The binder covers a helical surface on a PD-(D/E)XK nuclease family transposase from Desulfotomaculaceae, or possibly one domain of it. It is a 63-residue minibinder with three helices. Nothing here has been made or tested in a laboratory, so structures and outcomes alike are computed.

The target sequence: MLYLNNLEGKEMEAIAMENPGIKKALTIEQIFLKDKKERRLYELREKAYRDELSALAGARAEGEARGEARGRQEAICKYLEARFGDASLGLQEKVRQYNELEKLDMLINKIYTAASLEEAGAIINGI

The starting binder: MTREEIESEAFFLFLEYMADMGGQNLTFDTLEDFLEPRIAQYSEDEQDQIYAIAFRELVRHLN

Structure prediction before any mutation:
């Protein structure tokens, strides 16, 4: 605290250039950038809570339902392709026919539990 | 990326996260750790949008 905290300006720069100071300066910058990122992510977590609480309280944001359906459809189809390959193409076509956000949300929350293509089909067909 | 591409990517990564965790240890911290290396190639604004969508999906899943 005492001696190092009183060093400033060019004296700290000279010490930094020789080795330990360079590490300290990089660490301070990394801490500062990490702190800024962490605060931003915390704000996004709080927003997620507030938005979901508003939806549960009956305040619904219905403005972009169709766009959100396409994003969900593509994500589910990409997941099926990555996990099951071309064998899942028939199920992918069926997913693209579901346009209701509630059904697509149920798929997002359930499809990871499928142990096989047959189980994935049962989930997709049963919603 | 377009908004549609960002949404598709965010939902896909959330699905992979759910599968990777097997439905266990679903927290903001584990989701952040999962996403960080997988979205590093996107701009800061795009990363924020992906985090926002994925965090909302996590909250919805946890009720």
């Amino acid at each position: 605290m005492l001696y190092l905290n009183n060093l400033e300006g060019k004296e700290m720069e000279a010490i930094a250039m020789e080795n330990p100071g360079i590490k300290k300066a990089l660490t301070i910058e990394q801490i500062f950038l990490k702190d800024k990122k962490e605060r931003r992510l915390y704000e996004l977590r709080e927003k997620a809570y507030r938005d979901e609480l508003s939806a549960l309280a009956g305040a619904r944001a219905e403005g972009e339902a169709r766009g959100e359906a396409r994003g969900r459809q593509e994500a589910i189809c990409k997941y099926l392709e990555a996990r099951f390959g071309d064998a899942s193409l028939g199920l992918q076509e069926k997913v693209r026919q579901y346009n209701e956000l509630e059904k697509l949300d149920m798929l997002i929350n359930k499809i990871y539990t499928a142990a096989s293509l047959e189980e994935a089909g049962a989930i997709i067909n049963g919603i | 990326m377009t908004r549609e591409e960002i949404e598709s990517e965010a939902f896909f990564l959330f699905l992979e996260y759910m599968a990777d965790m097997g439905g266990q240890n679903l927290t903001f911290d584990t989701l952040e750790d999962f996403l960080e290396p997988r979205i590093a190639q996107y701009s800061e604004d795009e990363q924020d949008q992906i985090y926002a969508i994925a965090f909302r999906e996590l909250v919805r899943h946890l009720n």

Each round makes replacements in the parent sequence, the best binder so far. Replaced residues are the binder's, and the partners they touch are the target's.

How does R3S + M18Y + E32P + E36D change binding? R3 has no steady partner, M18 rests on Y112, and helix 2 residues E32 and E36 form salt bridges with R45 and K37. Predicted binding erodes sharply, and the starting binder stays. No reliable pose emerges. Proline may disturb helix 2, but any of the four could contribute.

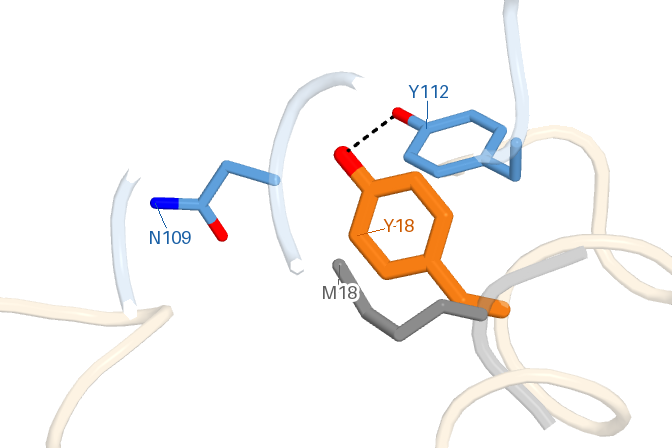
M18Y by target N109 and Y112, with old side chains gray, new ones orange and target residues blue. Dashes in these pictures mark polar contacts in a single prediction; the text follows the consensus of the predictions, so the two can differ.

Does E7K, where a helix 1 glutamate grazes G67 and E68, bind less well than the parent sequence? Yes, less well in the prediction, and it is dropped. Lysine might seem suited to acidic E68, but the pose is too uncertain to explain the loss.

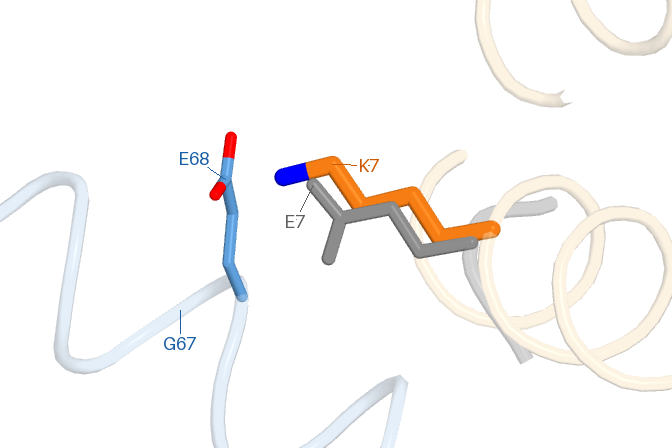
E7K by target G67 and E68.

Does binding rise after A52P, where a helix 3 alanine brushes L44? No, computed binding stays about flat, and the parent sequence stands. Proline packs against L44 while binder V59 loses A48, perhaps an even trade.

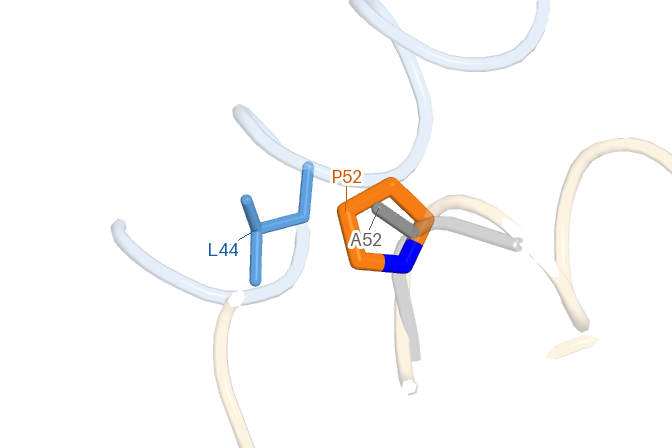
A52P by target L44.

With F12Y + M18L, would the binder hold on more firmly? In helix 1, F12 lies against A75, K78 and Y79, and M18 against Y112. Yes, the model has it holding more firmly, and both replacements carry forward. Each keeps its partners, while binder L15 trades A75 and I108 for I111. Helix 1 may sit better, though neither replacement can be credited alone.

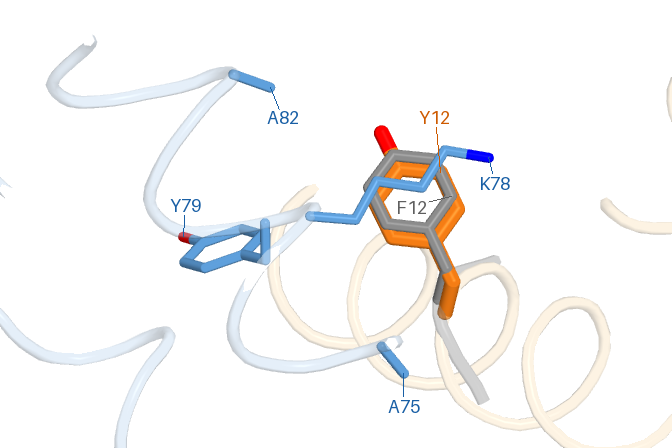
F12Y by target A75, K78, Y79 and A82.

Does L18I, at the leucine touching Y112, strengthen, weaken or preserve binding? It weakens binding greatly, by this estimate, and leucine stays. No dependable pose results. Unlike leucine and methionine, isoleucine branches next to the backbone, which may fit this helical position poorly.

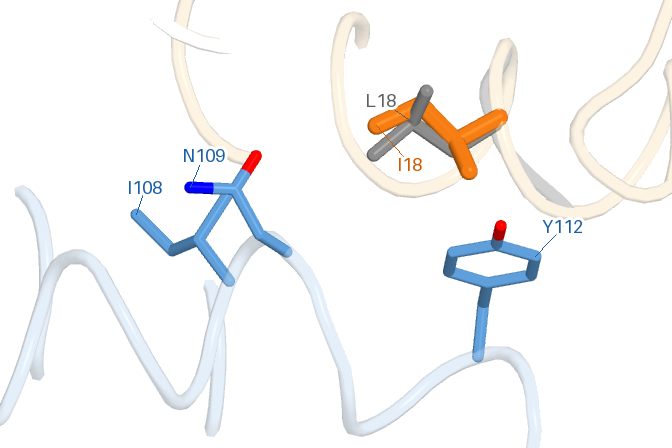
L18I overlaid on the earlier pose, by target I108, N109 and Y112.

Does E9I + F11D + Y12R + H61L impair binding? E9 pairs with K78, F11 covers G71, R72 and I108, Y12 covers A75, K78 and Y79, and H61 hydrogen-bonds to N109. Yes, predicted binding is badly impaired, and the set is discarded. The pose is unresolved, but putting charges where two rings pack is a plausible cause.

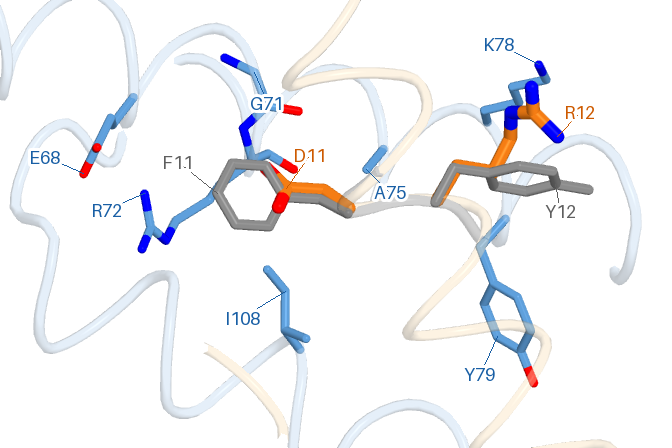
F11D and Y12R overlaid on the earlier pose, by target G71, R72, A75 and Y79.

What does R60Y do, replacing a helix 3 arginine that pairs with D105 but sits near positive R72? It boosts predicted binding and joins the parent sequence. Tyrosine packs against E52, D105 and N109, and binder L15 regains I108. Added packing and less repulsion may outweigh the lost salt bridge.

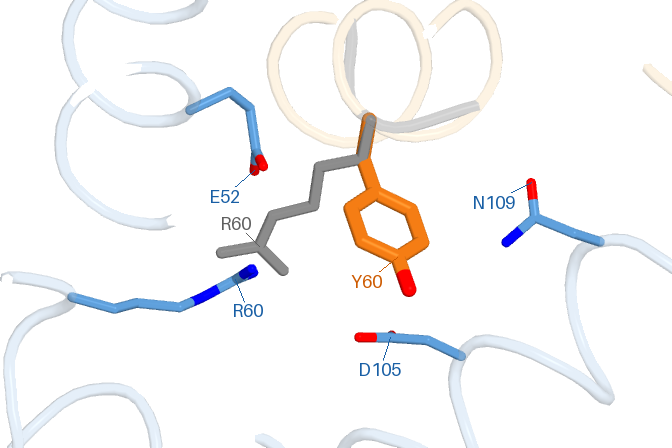
R60Y, with the old binder overlaid on the new pose, by target E52, D105 and N109.

Does F11Y + Y12P + E36Y + E44K bind less well? The two rings span G71 to Y79, E36 grazes K37, and E44 pairs with R40. Yes, far less well in the model, so none is kept. Without a trustworthy pose, the suspects include proline inside helix 1 and lysine facing positive R40.

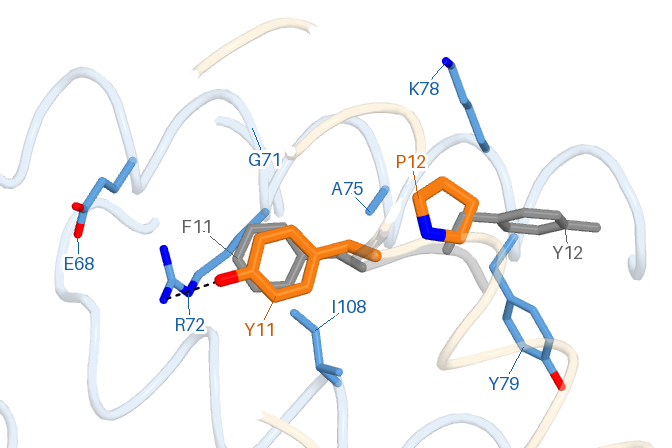
F11Y and Y12P by target G71, R72, A75 and Y79.

Does binding rise after R3E + E7Y + E32D + Y60R? R3 has no steady partner, E7 lies against like-charged E68, E32 touches L41 and pairs with R45, and Y60 meets E52, D105 and N109. Yes, computed binding rises, and all four are adopted. E3 stays free, Y7 packs on E68, D32 only skims K37 and L41, and the restored arginine bridges E52 and D105. Removing repulsion at position 7 may help, but the round does not isolate it or show that arginine beats tyrosine at 60.

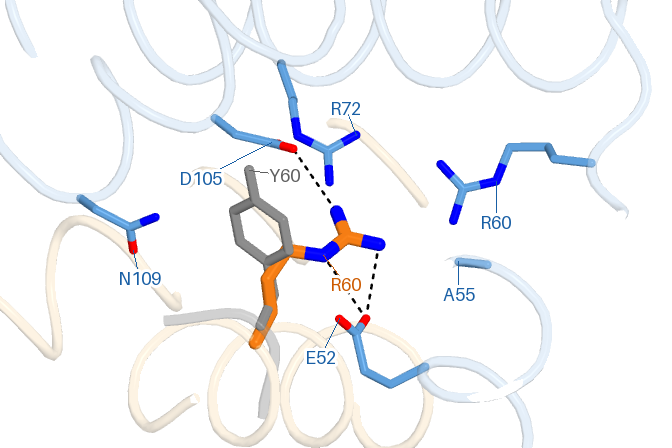
Y60R by target E52, R60, R72 and D105.

Would V59L, at a helix 3 valine touching A48, Y49 and E52, give a firmer hold? No, the modelled hold is about the same, and valine remains. Leucine keeps A48 and Y49, suggesting that either nonpolar side chain serves.

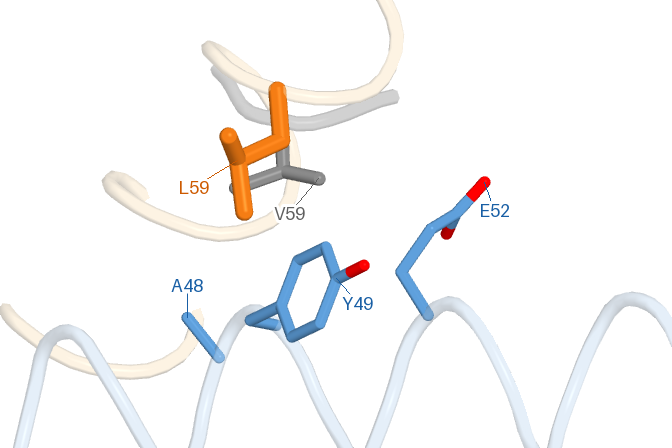
V59L by target A48, Y49 and E52.

Does F55K, at a helix 3 ring packed against L41, L44 and R45, strengthen, weaken or preserve binding? It strengthens binding, by this estimate, and is carried forward. Lysine hardly reaches R45, and binder F28 and Y51 also lose contacts in this region. Meanwhile binder Y7 gains G67 and L15 gains Y112, so giving up this patch may let helix 1 settle better.

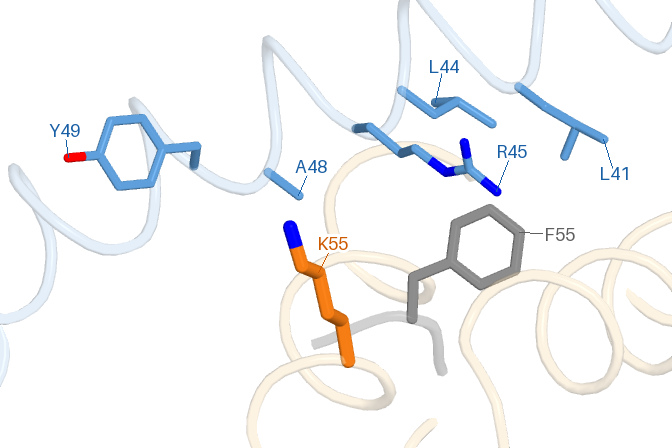
F55K by target L41, L44 and R45.

Does F11Y alone, at the ring over E68, G71 and R72, impair binding? Yes, predicted binding suffers, and phenylalanine stays. Tyrosine hydrogen-bonds to R72 and reaches I108 but leaves E68, while binder Y7 and L15 lose G67 and Y112. Accommodating the hydroxyl may nudge the helix out of place.

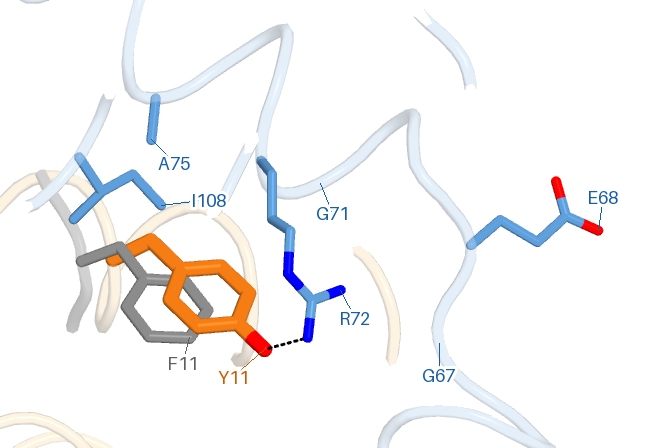
F11Y by target E68, G71, R72 and I108.

How does Y7H + F11I + Q47S + D48I change binding? Y7 and F11 cover G67, E68, G71 and R72, while in helix 3, Q47 grazes R40 and D48 touches K47. Computed binding erodes severely, and the set is dropped. The pose shifts: H7 just reaches R72, I11 meets R72, A75 and I108, and S47 and I48 lack steady partners. Smaller side chains probably cover the glycines poorly.

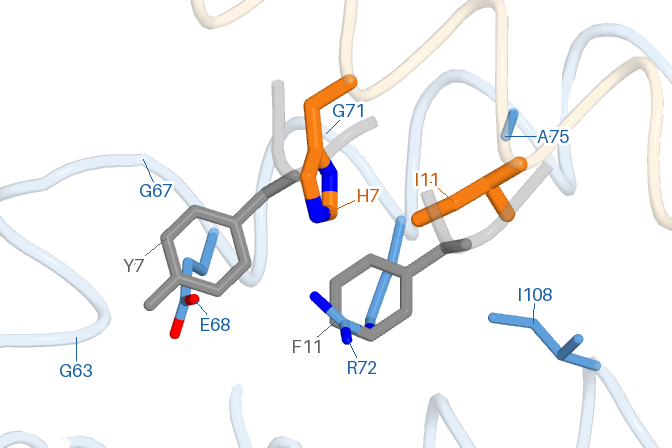
F11I and Y7H by target G67, E68, G71 and R72.

Does S8Y + F11Q + E16L + R56K bind less well? S8 touches G71 and E74, F11 covers E68, G71 and R72, E16 rests on Y79, and R56 pairs with E68. Yes, much less well by prediction, leaving the parent sequence unchanged. No convincing pose forms. Crowding at 8 or losing the ring at 11 could be responsible.

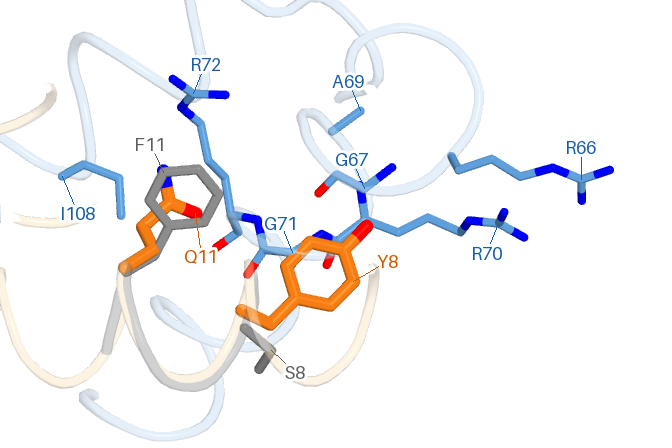
F11Q and S8Y overlaid on the earlier pose, by target G67, R70, G71 and R72.

Does binding rise after E4A + E9D, where helix 1 glutamates pair with R70 and K78? No, modelled binding falls steeply, and both glutamates stay. D9 retains its salt bridge, but A4 touches nothing steadily, and binder Y7, S8 and L15 lose contacts. The missing R70 bridge is the likelier cause, though it is not tested alone.

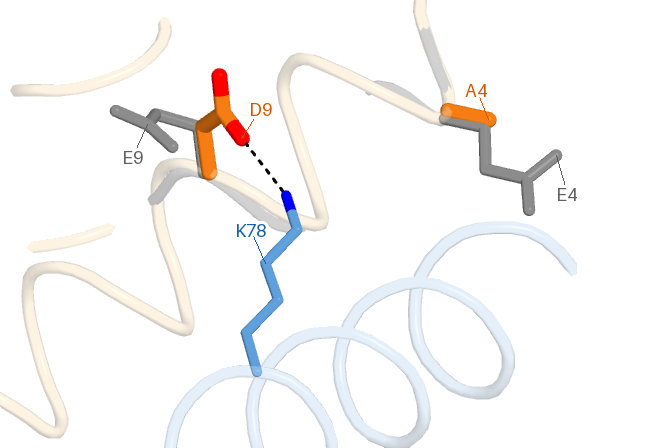
E4A and E9D, with the old binder overlaid on the new pose, by target K78.

Would S8D + E16Q + E57Q + R60K hold the target more firmly? S8 touches G71 and E74, E16 touches Y79, and E57 and R60 pair with R72 and D105. No, the expected hold is far weaker, and the set is rejected. D8 pairs with K78 and hydrogen-bonds to the A75 backbone, but binder E9 loses K78. Q16 leaves Y79, Q57 swaps its bridge for a hydrogen bond to D105, and K60 keeps D105. The new bonds apparently fail to repay those lost.

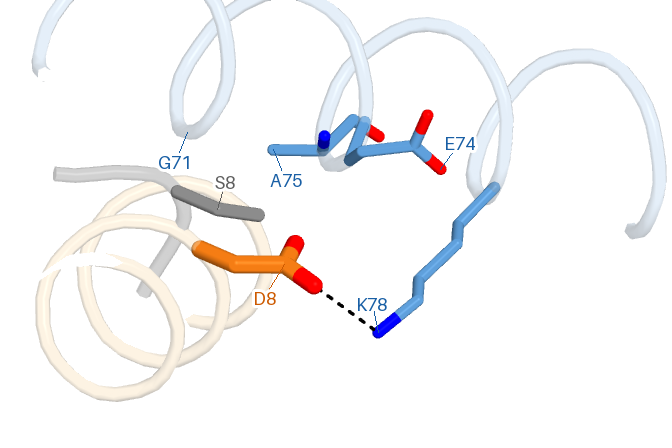
S8D by target G71, E74, A75 and K78.

The best design overall comes from round 11 and carries R3E + E7Y + F12Y + M18L + E32D + F55K. Its modelled interface is confident, and its predicted binding is far better than the starting binder's.

The final binder: MTEEEIYSEAFYLFLEYLADMGGQNLTFDTLDDFLEPRIAQYSEDEQDQIYAIAKRELVRHLN

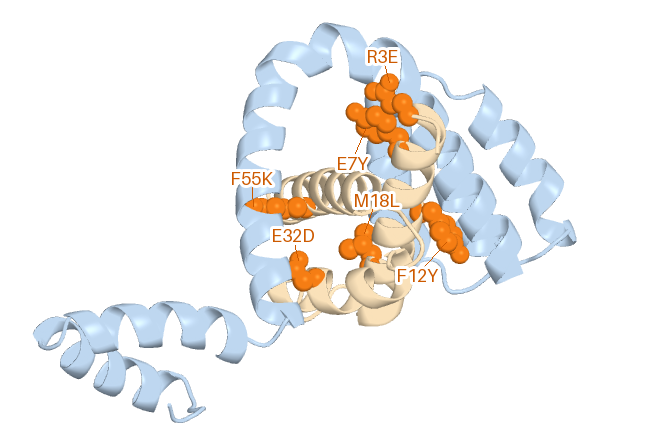
The final complex, with the target pale blue, the binder pale orange and side chains that differ from the start as orange spheres.

What does this target want from a binder? The predictions favor helix 1 lying closely along target G67 to Y79, with rings at binder positions 7, 11 and 12, specifically phenylalanine at 11. They favor leucines at 15 and 18 against target Y112 and, less certainly, a small residue at 8. Binder E4, E9, R56 and E57 complement target R70, K78, E68 and R72, while H61 hydrogen-bonds to N109. Position 60 accepts arginine or tyrosine beside target D105, and packing around target L41 and R45 appears expendable.

The predictions argue against lysine at binder position 7, tyrosine at 11 and isoleucine at 18. On evidence from combined replacements only, they also discourage removing the acid at 4, putting charges at 11 or 12, and placing proline in helix 1.